Changing an antibody Fv against a TFIIB-type domain-containing protein

The starting design is an antibody Fv set against loops and strands of a TFIIB-type domain-containing protein from Archaeoglobi. All structures and outcomes here come from computer prediction, not from laboratory measurement.

Target sequence: MSLRILVCPVCNSTDVELDTGGVSGKYYCKNCGYIGSYVMEMTEGEYEEMHKMEEMKKEHDESK

Starting design: VH: EVQLVQSGAEVKKPGSSVKVSCKASGGTSNNAQVSWVRQAPGQGLEWMGGIILVVDDINYAQKFQGRVTITADESTSTAYMELSSLRSEDTAVYYCARQELGLTPQPPSWGQGTLVTVSS VL: NFMLTQPHSVSESPGKTVTISCTRSSGSITDVKVYWYQQRPGSAPTTVIYRNDERASGVPDRFSGSIDSSSNSASLTISGLKTEDEADYYCQSQDRSLNTFVFGGGTKLTVL

This is the structural model for those sequences.
């Protein structure tokens, strides 16, 4: 069973922490500084697939 | 490399508003943060506010809350900052800075600056 | 809701090394990222260091950034000083409680 991980909706980093629990919690991304109530939640397999697609897109854009 | 071009210098009367534009080119994305920073003559840099485009997250420095409005038009890769109720102490050069964000964030790029002079 | 304190000015001879400090008055500097900007007279700022210690594109490796958690400070170190390094330098960091950013007061570097 794959555990679900939290992913920053801005930079796709997994370095995300919850500043406060319960009703008033917000997430903080230690990679890009995003603060907000929304994060993506996915399996490790889904994350790896997303990460591969982003890396291929960056390599394509940089090579042009 | 992302390049930022700002609108031209403006001379404004006290009590009026100014809207400065910041057009980005050169490989921009929706995953970016745009900040507005001003510098009064002989002074340091002062952060006014910013927007994170992909989540439409807009934040303002408390000093400017209620007077500044930051918007963006993603179809033209242009961000805007409007400052209302202008006073003489708002005379400054206004900069935009844009950071492309992703798993490997890029260094912020800076616009050339826009001089706004508030005089009667 | 904090201040970033930088020395007002520093000076050093060409070829030497300087370090510009940036001390955070409250909250941990290690909880957020620190940026460093260079501004030459009459010019827009440019990014030298981002995310604590990463050099921007085209910045020489004689520029480096570091964080010292015990003093709650960041540092910009410039080795092999050149006259072209004469500029104002600003640090910047995030206020997590307000979701805003703060600049240090700036440091004038003179290369004598």
């Amino acid at each position: 069973m794959s555990l679900r991980i939290l992913v920053c909706p801005v930079c796709n980093s997994t370095d995300v922490e919850l500043d406060t629990g319960g009703v008033s919690g917000k997430y903080y991304c230690k990679n890009c500084g995003y603060i907000g109530s929304y994060v993506m939640e996915m399996t490790e397999g889904e994350y790896e697939e997303m990460h591969k697609m982003e890396e291929m897109k960056k390599e394509h854009d940089e090579s042009k | 490399e992302v390049q930022l071009v700002q609108s031209g210098a403006e001379v404004k009367k006290p009590g009026s508003s100014v809207k400065v534009s910041c057009k980005a080119s050169g490989g921009t994305s929706n995953n970016a943060q745009v900040s507005w920073v001003r510098q009064a003559p002989g002074q340091g840099l002062e952060w006014m506010g910013g927007i994170i485009l992909v989540v439409d997250d807009i934040n303002y420095a408390q000093k400017f809350q209620g007077r500044v409005t930051i918007t963006a038009d993603e179809s033209t890769s242009t961000a805007y900052m409007e400052l209302s109720s202008l006073r003489s102490e708002d005379t400054a050069v206004y900069y935009c800075a844009r950071q492309e964000l992703g798993l490997t964030p890029q260094p912020p790029s800076w616009g050339q600056g826009t001089l706004v002079t508030v005089s009667s | 809701n904090f201040m970033l304190t930088q020395p007002h000015s520093v000076s050093e001879s060409p070829g030497k090394t300087v370090t510009i400090s940036c001390t955070r008055s409250s909250g941990s500097i290690t909880d957020v990222k620190v940026y460093w900007y260079q501004q030459r007279p009459g010019s827009a700022p440019t990014t030298v260091i981002y995310r604590n210690d990463e050099r921007a594109s085209g910045v020489p490796d004689r520029f480096s950034g570091s964080i010292d958690s015990s003093s709650n400070s960041a540092s910009l170190t410039i080795s092999g000083l050149k006259t072209e390094d004469e500029a104002d330098y600003y640090c910047q960091s995030q206020d997590r409680s307000l979701n805003t950013f703060v600049f240090g007061g700036g440091t004038k570097l003179t290369v004598l």

Binder residues are marked VH or VL and numbered sequentially along each chain, not by an antibody scheme. VH I52, V54, V55 and L101 gather around target V10 in a largely nonpolar patch that includes target P9, C32 and Y34. VH N31 hydrogen-bonds to the backbone of target V10. VH L103 shares a backbone hydrogen bond with target C11 and rests against target N12, S13 and H51.

VL D31, R51 and Q94 supply hydrogen bonds around target Y28, N31 and G33. VL R96 forms a salt bridge with target E17 and lies against target Y28 and I35, with VL N99 also touching that isoleucine.

What happens with VH N31R, in CDR-H1? The change is predicted to strengthen binding. Arginine keeps the hydrogen bond to the backbone of target V10 and adds a salt bridge with E54 on a target helix, although VH L103 loses contact with target H51. The long, positive side chain probably helps by reaching both loop and helix. This variant becomes the parent sequence, the one on which further changes are made.

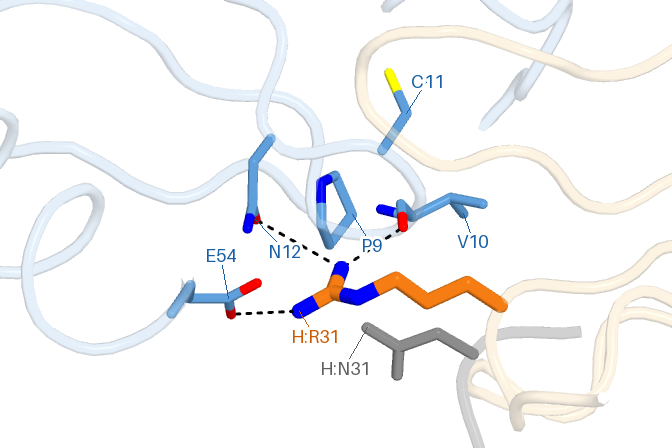
VH N31R, with the old side chain in gray, the new one in orange and target P9, V10, C11, N12 and E54 in blue. Only one of the repeated predictions is pictured each time, with dashes for its possible hydrogen bonds; a bond that most other predictions lack is treated as absent in the text.

How does VL R96Y fare in CDR-L3? It ranks lower, so the parent sequence keeps arginine, which at this stage forms salt bridges with target E17 and D19. Tyrosine gives these up, still lies against target Y28 and I35, and hydrogen-bonds to the backbone of target C29. This variant alone cannot separate the effect of losing the charge from that of fitting a rigid ring.

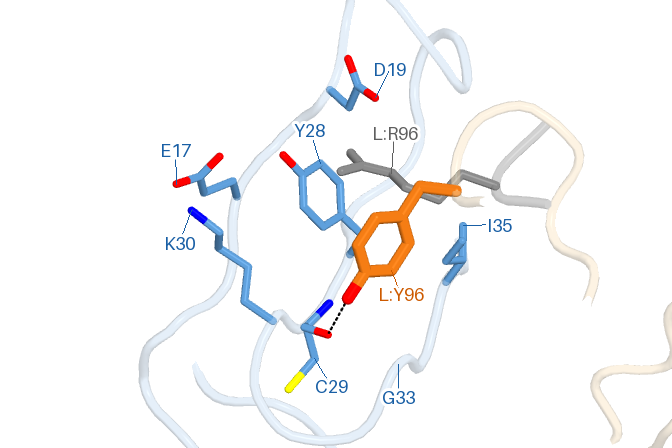
VL R96Y is shown with target residues including E17, D19, Y28, C29 and I35.

What does VH V54I do in CDR-H2? The variant ranks higher and becomes the parent sequence. Both valine and isoleucine rest against target V10, while VH R31 gains a hydrogen bond to the backbone of target P9. The extra carbon may adjust how neighboring loops sit, but the contacts at VH 54 itself do not explain the gain.

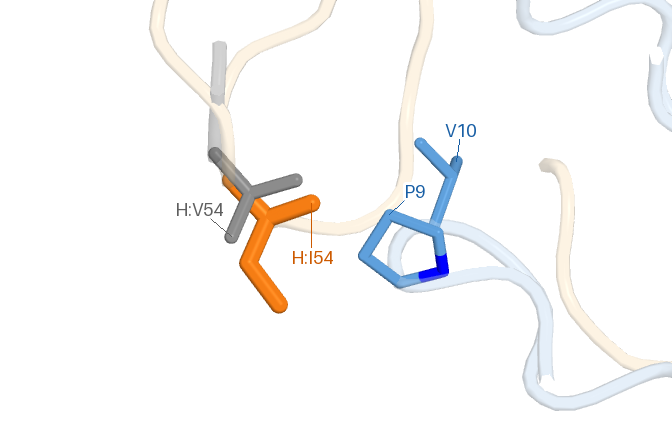
VH V54I appears beside target P9 and V10.

Next door, what comes of VH V55W? Predicted binding weakens, and the change is set aside. Valine fits against target P9, V10 and Y34. Tryptophan keeps only P9 among these and reaches target Y38, while VH I52 also loses target Y34. The large ring seems to disrupt a cluster that a compact side chain completes.

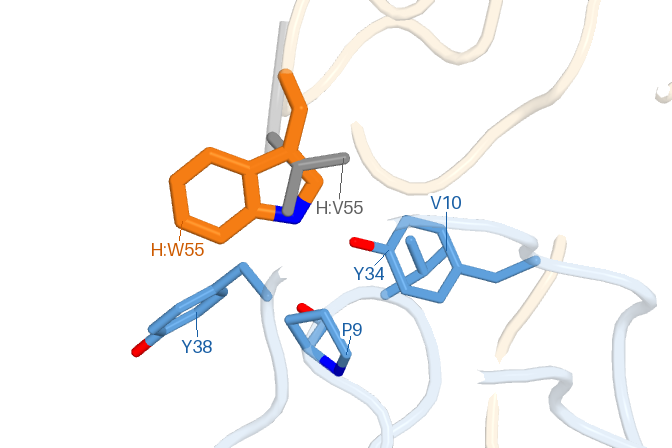
VH V55W is drawn with target P9, V10, Y34 and Y38.

How does the design respond to VL Q94Y in CDR-L3? It ranks far lower, and glutamine stays. Glutamine hydrogen-bonds to the backbone of target G33, whereas the tyrosine variant has no reliably predicted position on the target. A bulky ring may not fit where the slender amide does, but there are no dependable new contacts to confirm this.

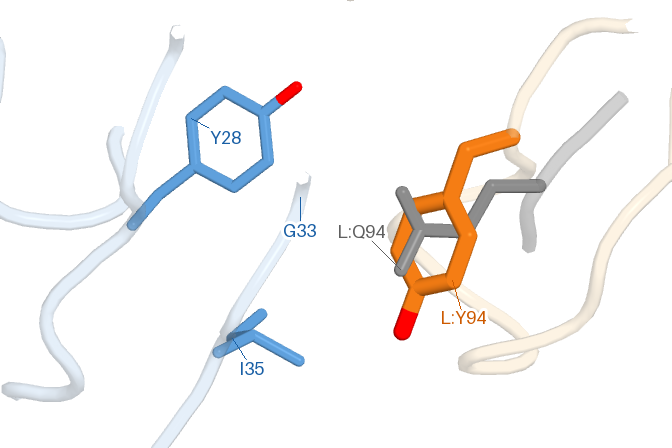
The site of VL Q94Y is shown with target Y28, G33 and I35.

What is the effect of VH L101F in CDR-H3? It is predicted to weaken binding and is not kept. Leucine touches target V10 and C32, and phenylalanine adds target C11. Elsewhere, VL Q94 gains a hydrogen bond to target Y28, but VH L103 loses its backbone hydrogen bond with target N31. Making room for the ring may shift CDR-H3, so touching more residues need not mean fitting better.

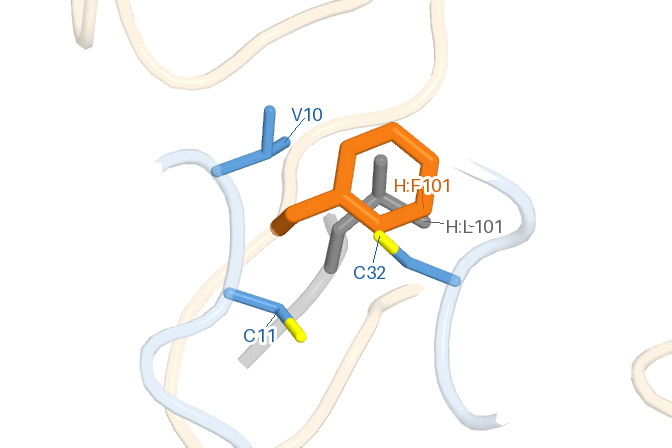
VH L101F appears with target V10, C11 and C32.

Back in CDR-H2, where does VH V55F rank? It falls below the parent sequence, which keeps valine. Phenylalanine holds on to target P9 and V10 but loses Y34. VH I52 also parts from target Y34, and VH I54 from target V10. As with tryptophan, an aromatic ring appears to crowd its neighbors off the patch.

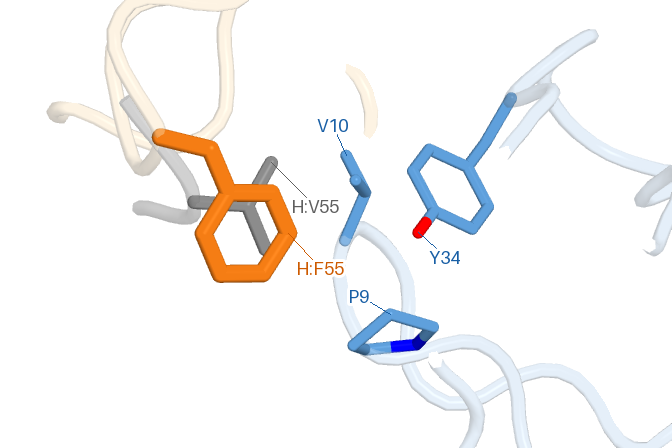
VH V55F is shown beside target P9, V10 and Y34.

What follows from VH L103W in CDR-H3? Binding is expected to weaken, so leucine remains. In this parent sequence, leucine contacts target S13 and H51 and has a backbone hydrogen bond with target N31. Tryptophan instead spreads over target N12, Y47, M50, H51 and E54, and VL Q94 gains contacts with target Y28 and G33. However, both VH 103 and VH P105 lose target N31, suggesting that reaching toward the helix costs the binder its fit against that loop.

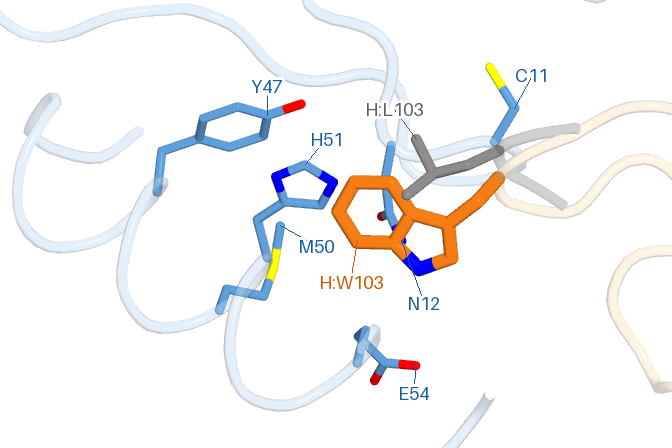
VH L103W, with the old binder laid onto the new pose, is shown with target C11, N12, Y47, M50, H51 and E54.

In the same loop, how does VH P105S compare? It ranks about the same and is not carried forward. Proline leans on target N31, while serine makes no lasting contact. VH L103 loses its backbone hydrogen bond with target N31, and VL Q94 gains a hydrogen bond to target Y28. These shifts may offset each other, or the lost contacts may matter little unless added bulk also strains the loop.

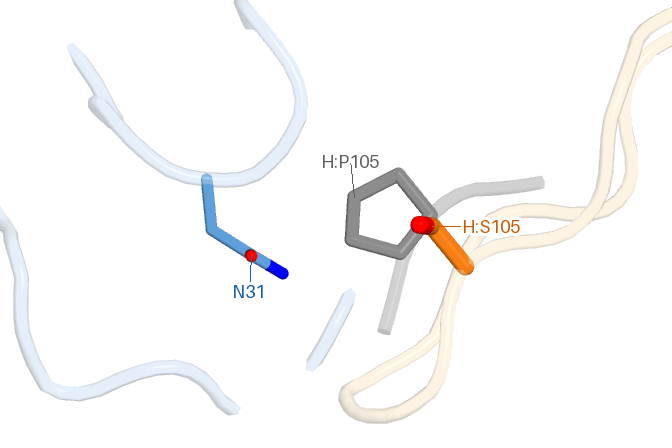
VH P105S is drawn with target N31.

What happens with VH R31W in CDR-H1? Predicted binding weakens sharply, and the parent sequence stands. Arginine hydrogen-bonds to the backbone of target P9 and V10 and pairs with target E54. With tryptophan, the complex cannot be modelled with confidence. A neutral, rigid ring presumably cannot replace that polar network.

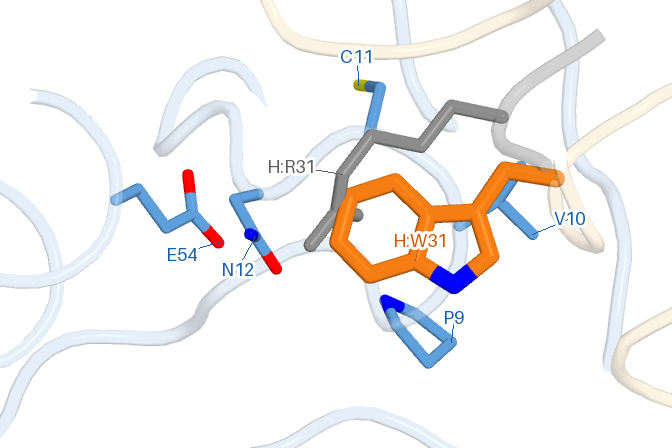
The site of VH R31W appears with target P9, V10, C11, N12 and E54.

Nearby in CDR-H1, what does VH Q33R do? This change is predicted to strengthen binding and joins the parent sequence. Glutamine has no persistent contact with the target, but arginine hydrogen-bonds to the backbone of target C32. Its greater length probably brings a hydrogen-bond donor within reach of a backbone carbonyl.

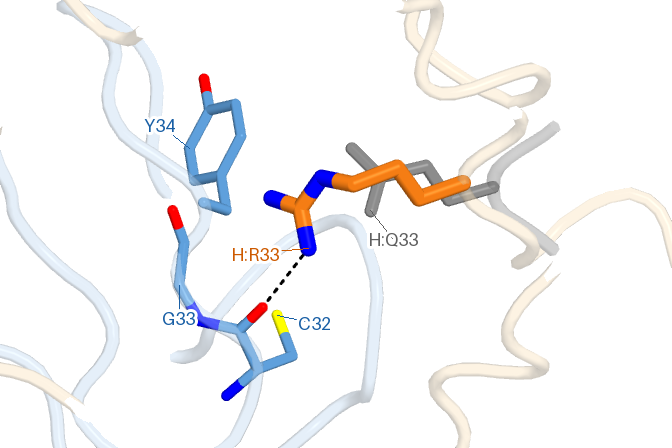
VH Q33R is shown with target C32, G33 and Y34.

Where does VL R96Q, in CDR-L3, rank? It comes out roughly level, and arginine is retained. Glutamine still lies against target Y28 and I35 but lacks the salt bridges with target E17 and D19, and VH R31 loses its close packing against target V10. The charge at VL 96 therefore seems dispensable, which points to ring shape or bulk as the likelier problem with tyrosine.

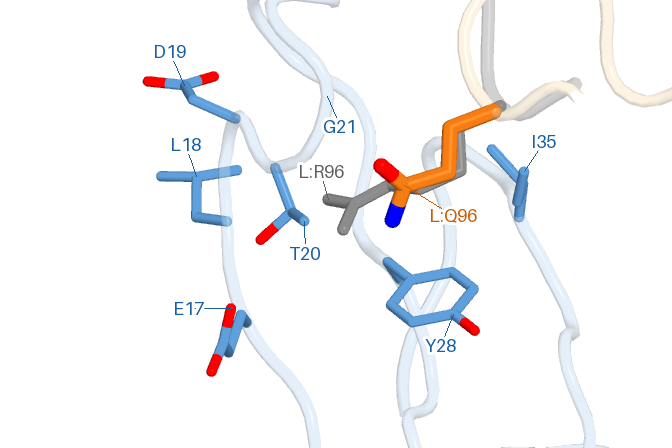
VL R96Q appears with target residues including E17, D19, Y28 and I35.

What comes of VH I54V, which returns this CDR-H2 position to valine? Predicted binding is essentially unchanged, and the parent sequence keeps isoleucine. Either residue touches target V10. Isoleucine's earlier advantage does not show now that VH R33 is present, and the contacts do not say why.

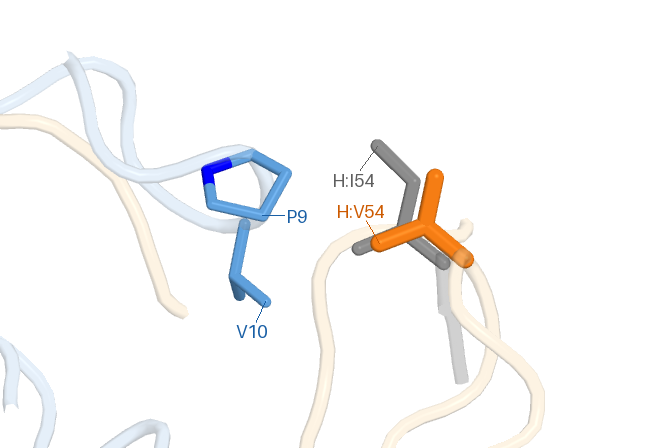
VH I54V is drawn beside target P9 and V10.

How does VH R31F fare in CDR-H1? The variant ranks far lower and is dropped. Phenylalanine still rests against target V10, but the backbone hydrogen bonds to target P9 and V10 and the salt bridge with target E54 disappear. VH I54 also loses target V10, and VH V55 loses target P9. Nonpolar contact alone appears to be a poor substitute here.

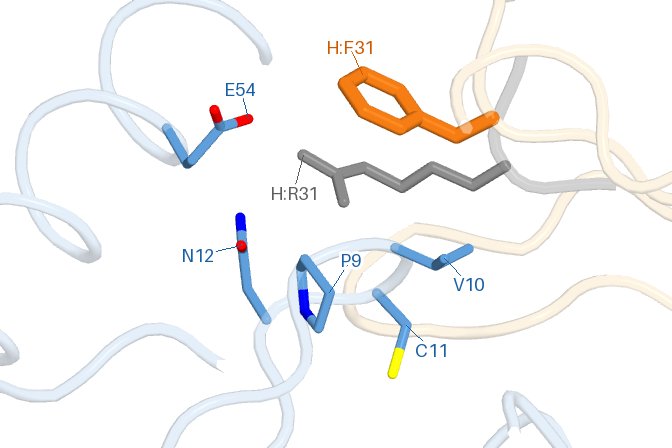
VH R31F is shown with target P9, V10, C11, N12 and E54.

What is the effect of VL K33R in CDR-L1? The ranking hardly moves, so lysine stays. Lysine only grazes target Y28 and K30, while arginine hydrogen-bonds to the backbone of target K30. The new bond brings no evident benefit, perhaps because it merely replaces bonding to water.

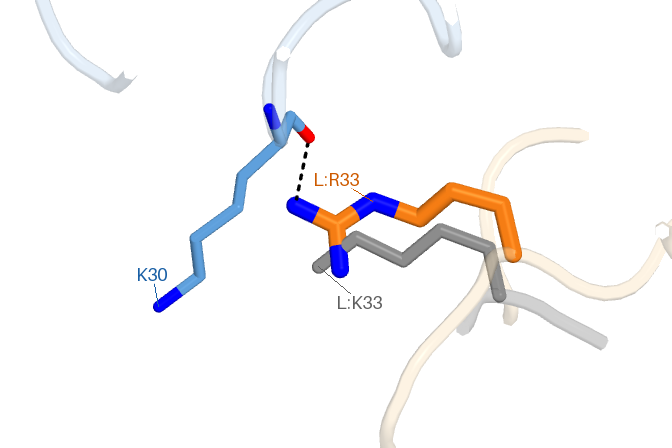
VL K33R appears beside target K30.

How does the design respond to VH R31L in CDR-H1? Binding is predicted to be much weaker, and arginine remains. Leucine just brushes target V10 and makes none of arginine's polar links to target P9, V10 and E54. VH V55 loses target P9 as well. New contacts from VH L103 to target H51 and from VL Q94 to target Y28 do not compensate. Since leucine has no ring, the common problem at VH 31 is probably the loss of arginine's polar reach.

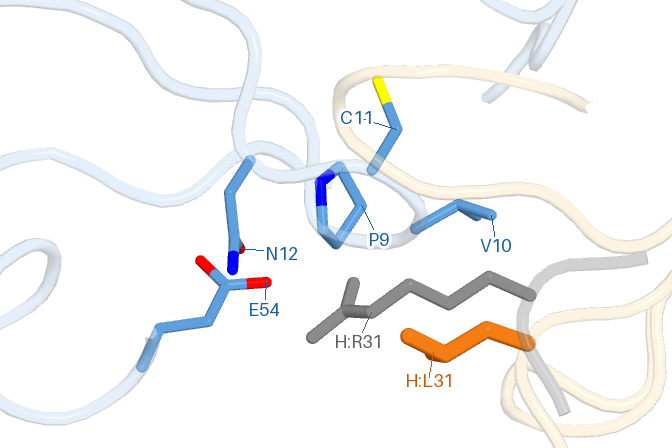
VH R31L is drawn with target P9, V10, C11, N12 and E54.

What does VL S97R do in CDR-L3? It leaves predicted binding about where it was and is not adopted. Serine has only a glancing contact with target V23, and arginine finds no stable partner. A charge with nothing to pair with probably adds little.

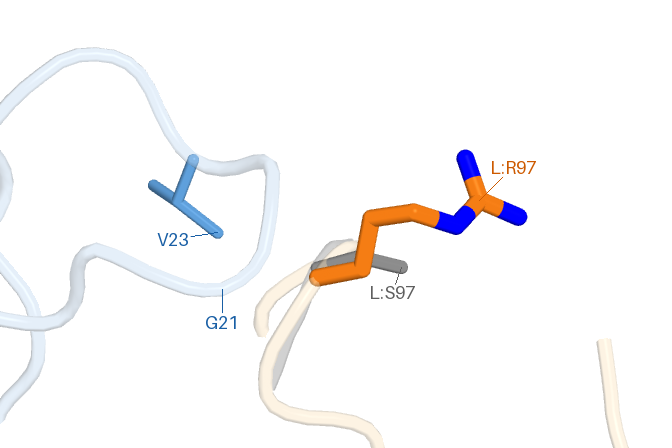
VL S97R is shown with target G21 and V23.

How does VH G102S, in CDR-H3, compare? It ranks alongside the parent sequence, which keeps glycine. Both residues make a backbone hydrogen bond with target N31, so the small added side chain seems tolerated. VH R31 loses its packing against target V10 without evident cost.

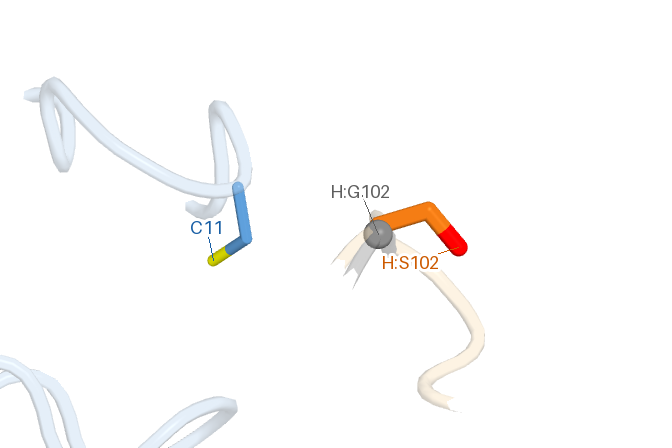
VH G102S appears beside target C11.

The best design overall carries VH N31R, Q33R and V54I, with VL unchanged. It ranks far higher than the starting design, and its interface is predicted with moderate confidence.

Final design: VH: EVQLVQSGAEVKKPGSSVKVSCKASGGTSNRARVSWVRQAPGQGLEWMGGIILIVDDINYAQKFQGRVTITADESTSTAYMELSSLRSEDTAVYYCARQELGLTPQPPSWGQGTLVTVSS VL: NFMLTQPHSVSESPGKTVTISCTRSSGSITDVKVYWYQQRPGSAPTTVIYRNDERASGVPDRFSGSIDSSSNSASLTISGLKTEDEADYYCQSQDRSLNTFVFGGGTKLTVL

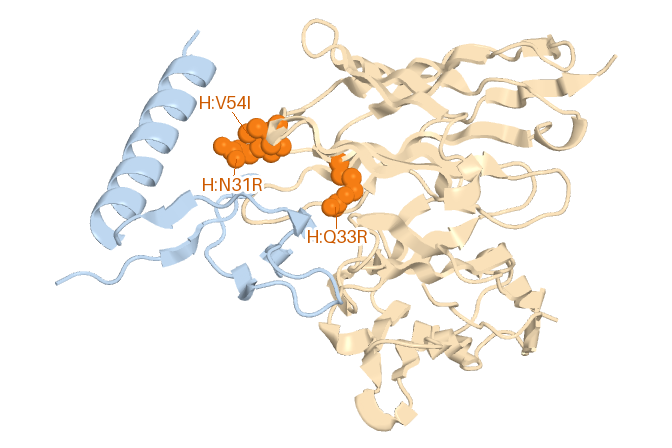
The whole final complex is shown with the target in pale blue, the binder in pale orange and the side chains that differ from the start as orange spheres.

Against this target, the predictions favor long hydrogen-bond donors beside a compact nonpolar cluster. The clearest preference is for arginine at VH 31, linking the backbone of target P9 and V10 to target E54. Arginine is also favored at VH 33, where it reaches the backbone of target C32. Aliphatic side chains at VH 52, 54, 55 and 101 cover the patch around target V10, with either isoleucine or valine serving at VH 54 in the final setting. VH G102, L103 and P105 join VL R51 around target N31. Glutamine suits VL 94 against the backbone of target G33, and VL 96 does best with a flexible side chain across target Y28 and I35, charged or not.

The predictions argue against nonpolar replacements at VH 31 and against aromatic rings at VH 55, 101 and 103 or VL 94 and 96. Arginine at VL 33 or 97 offers no clear gain, so it seems to pay only where it reaches a useful partner.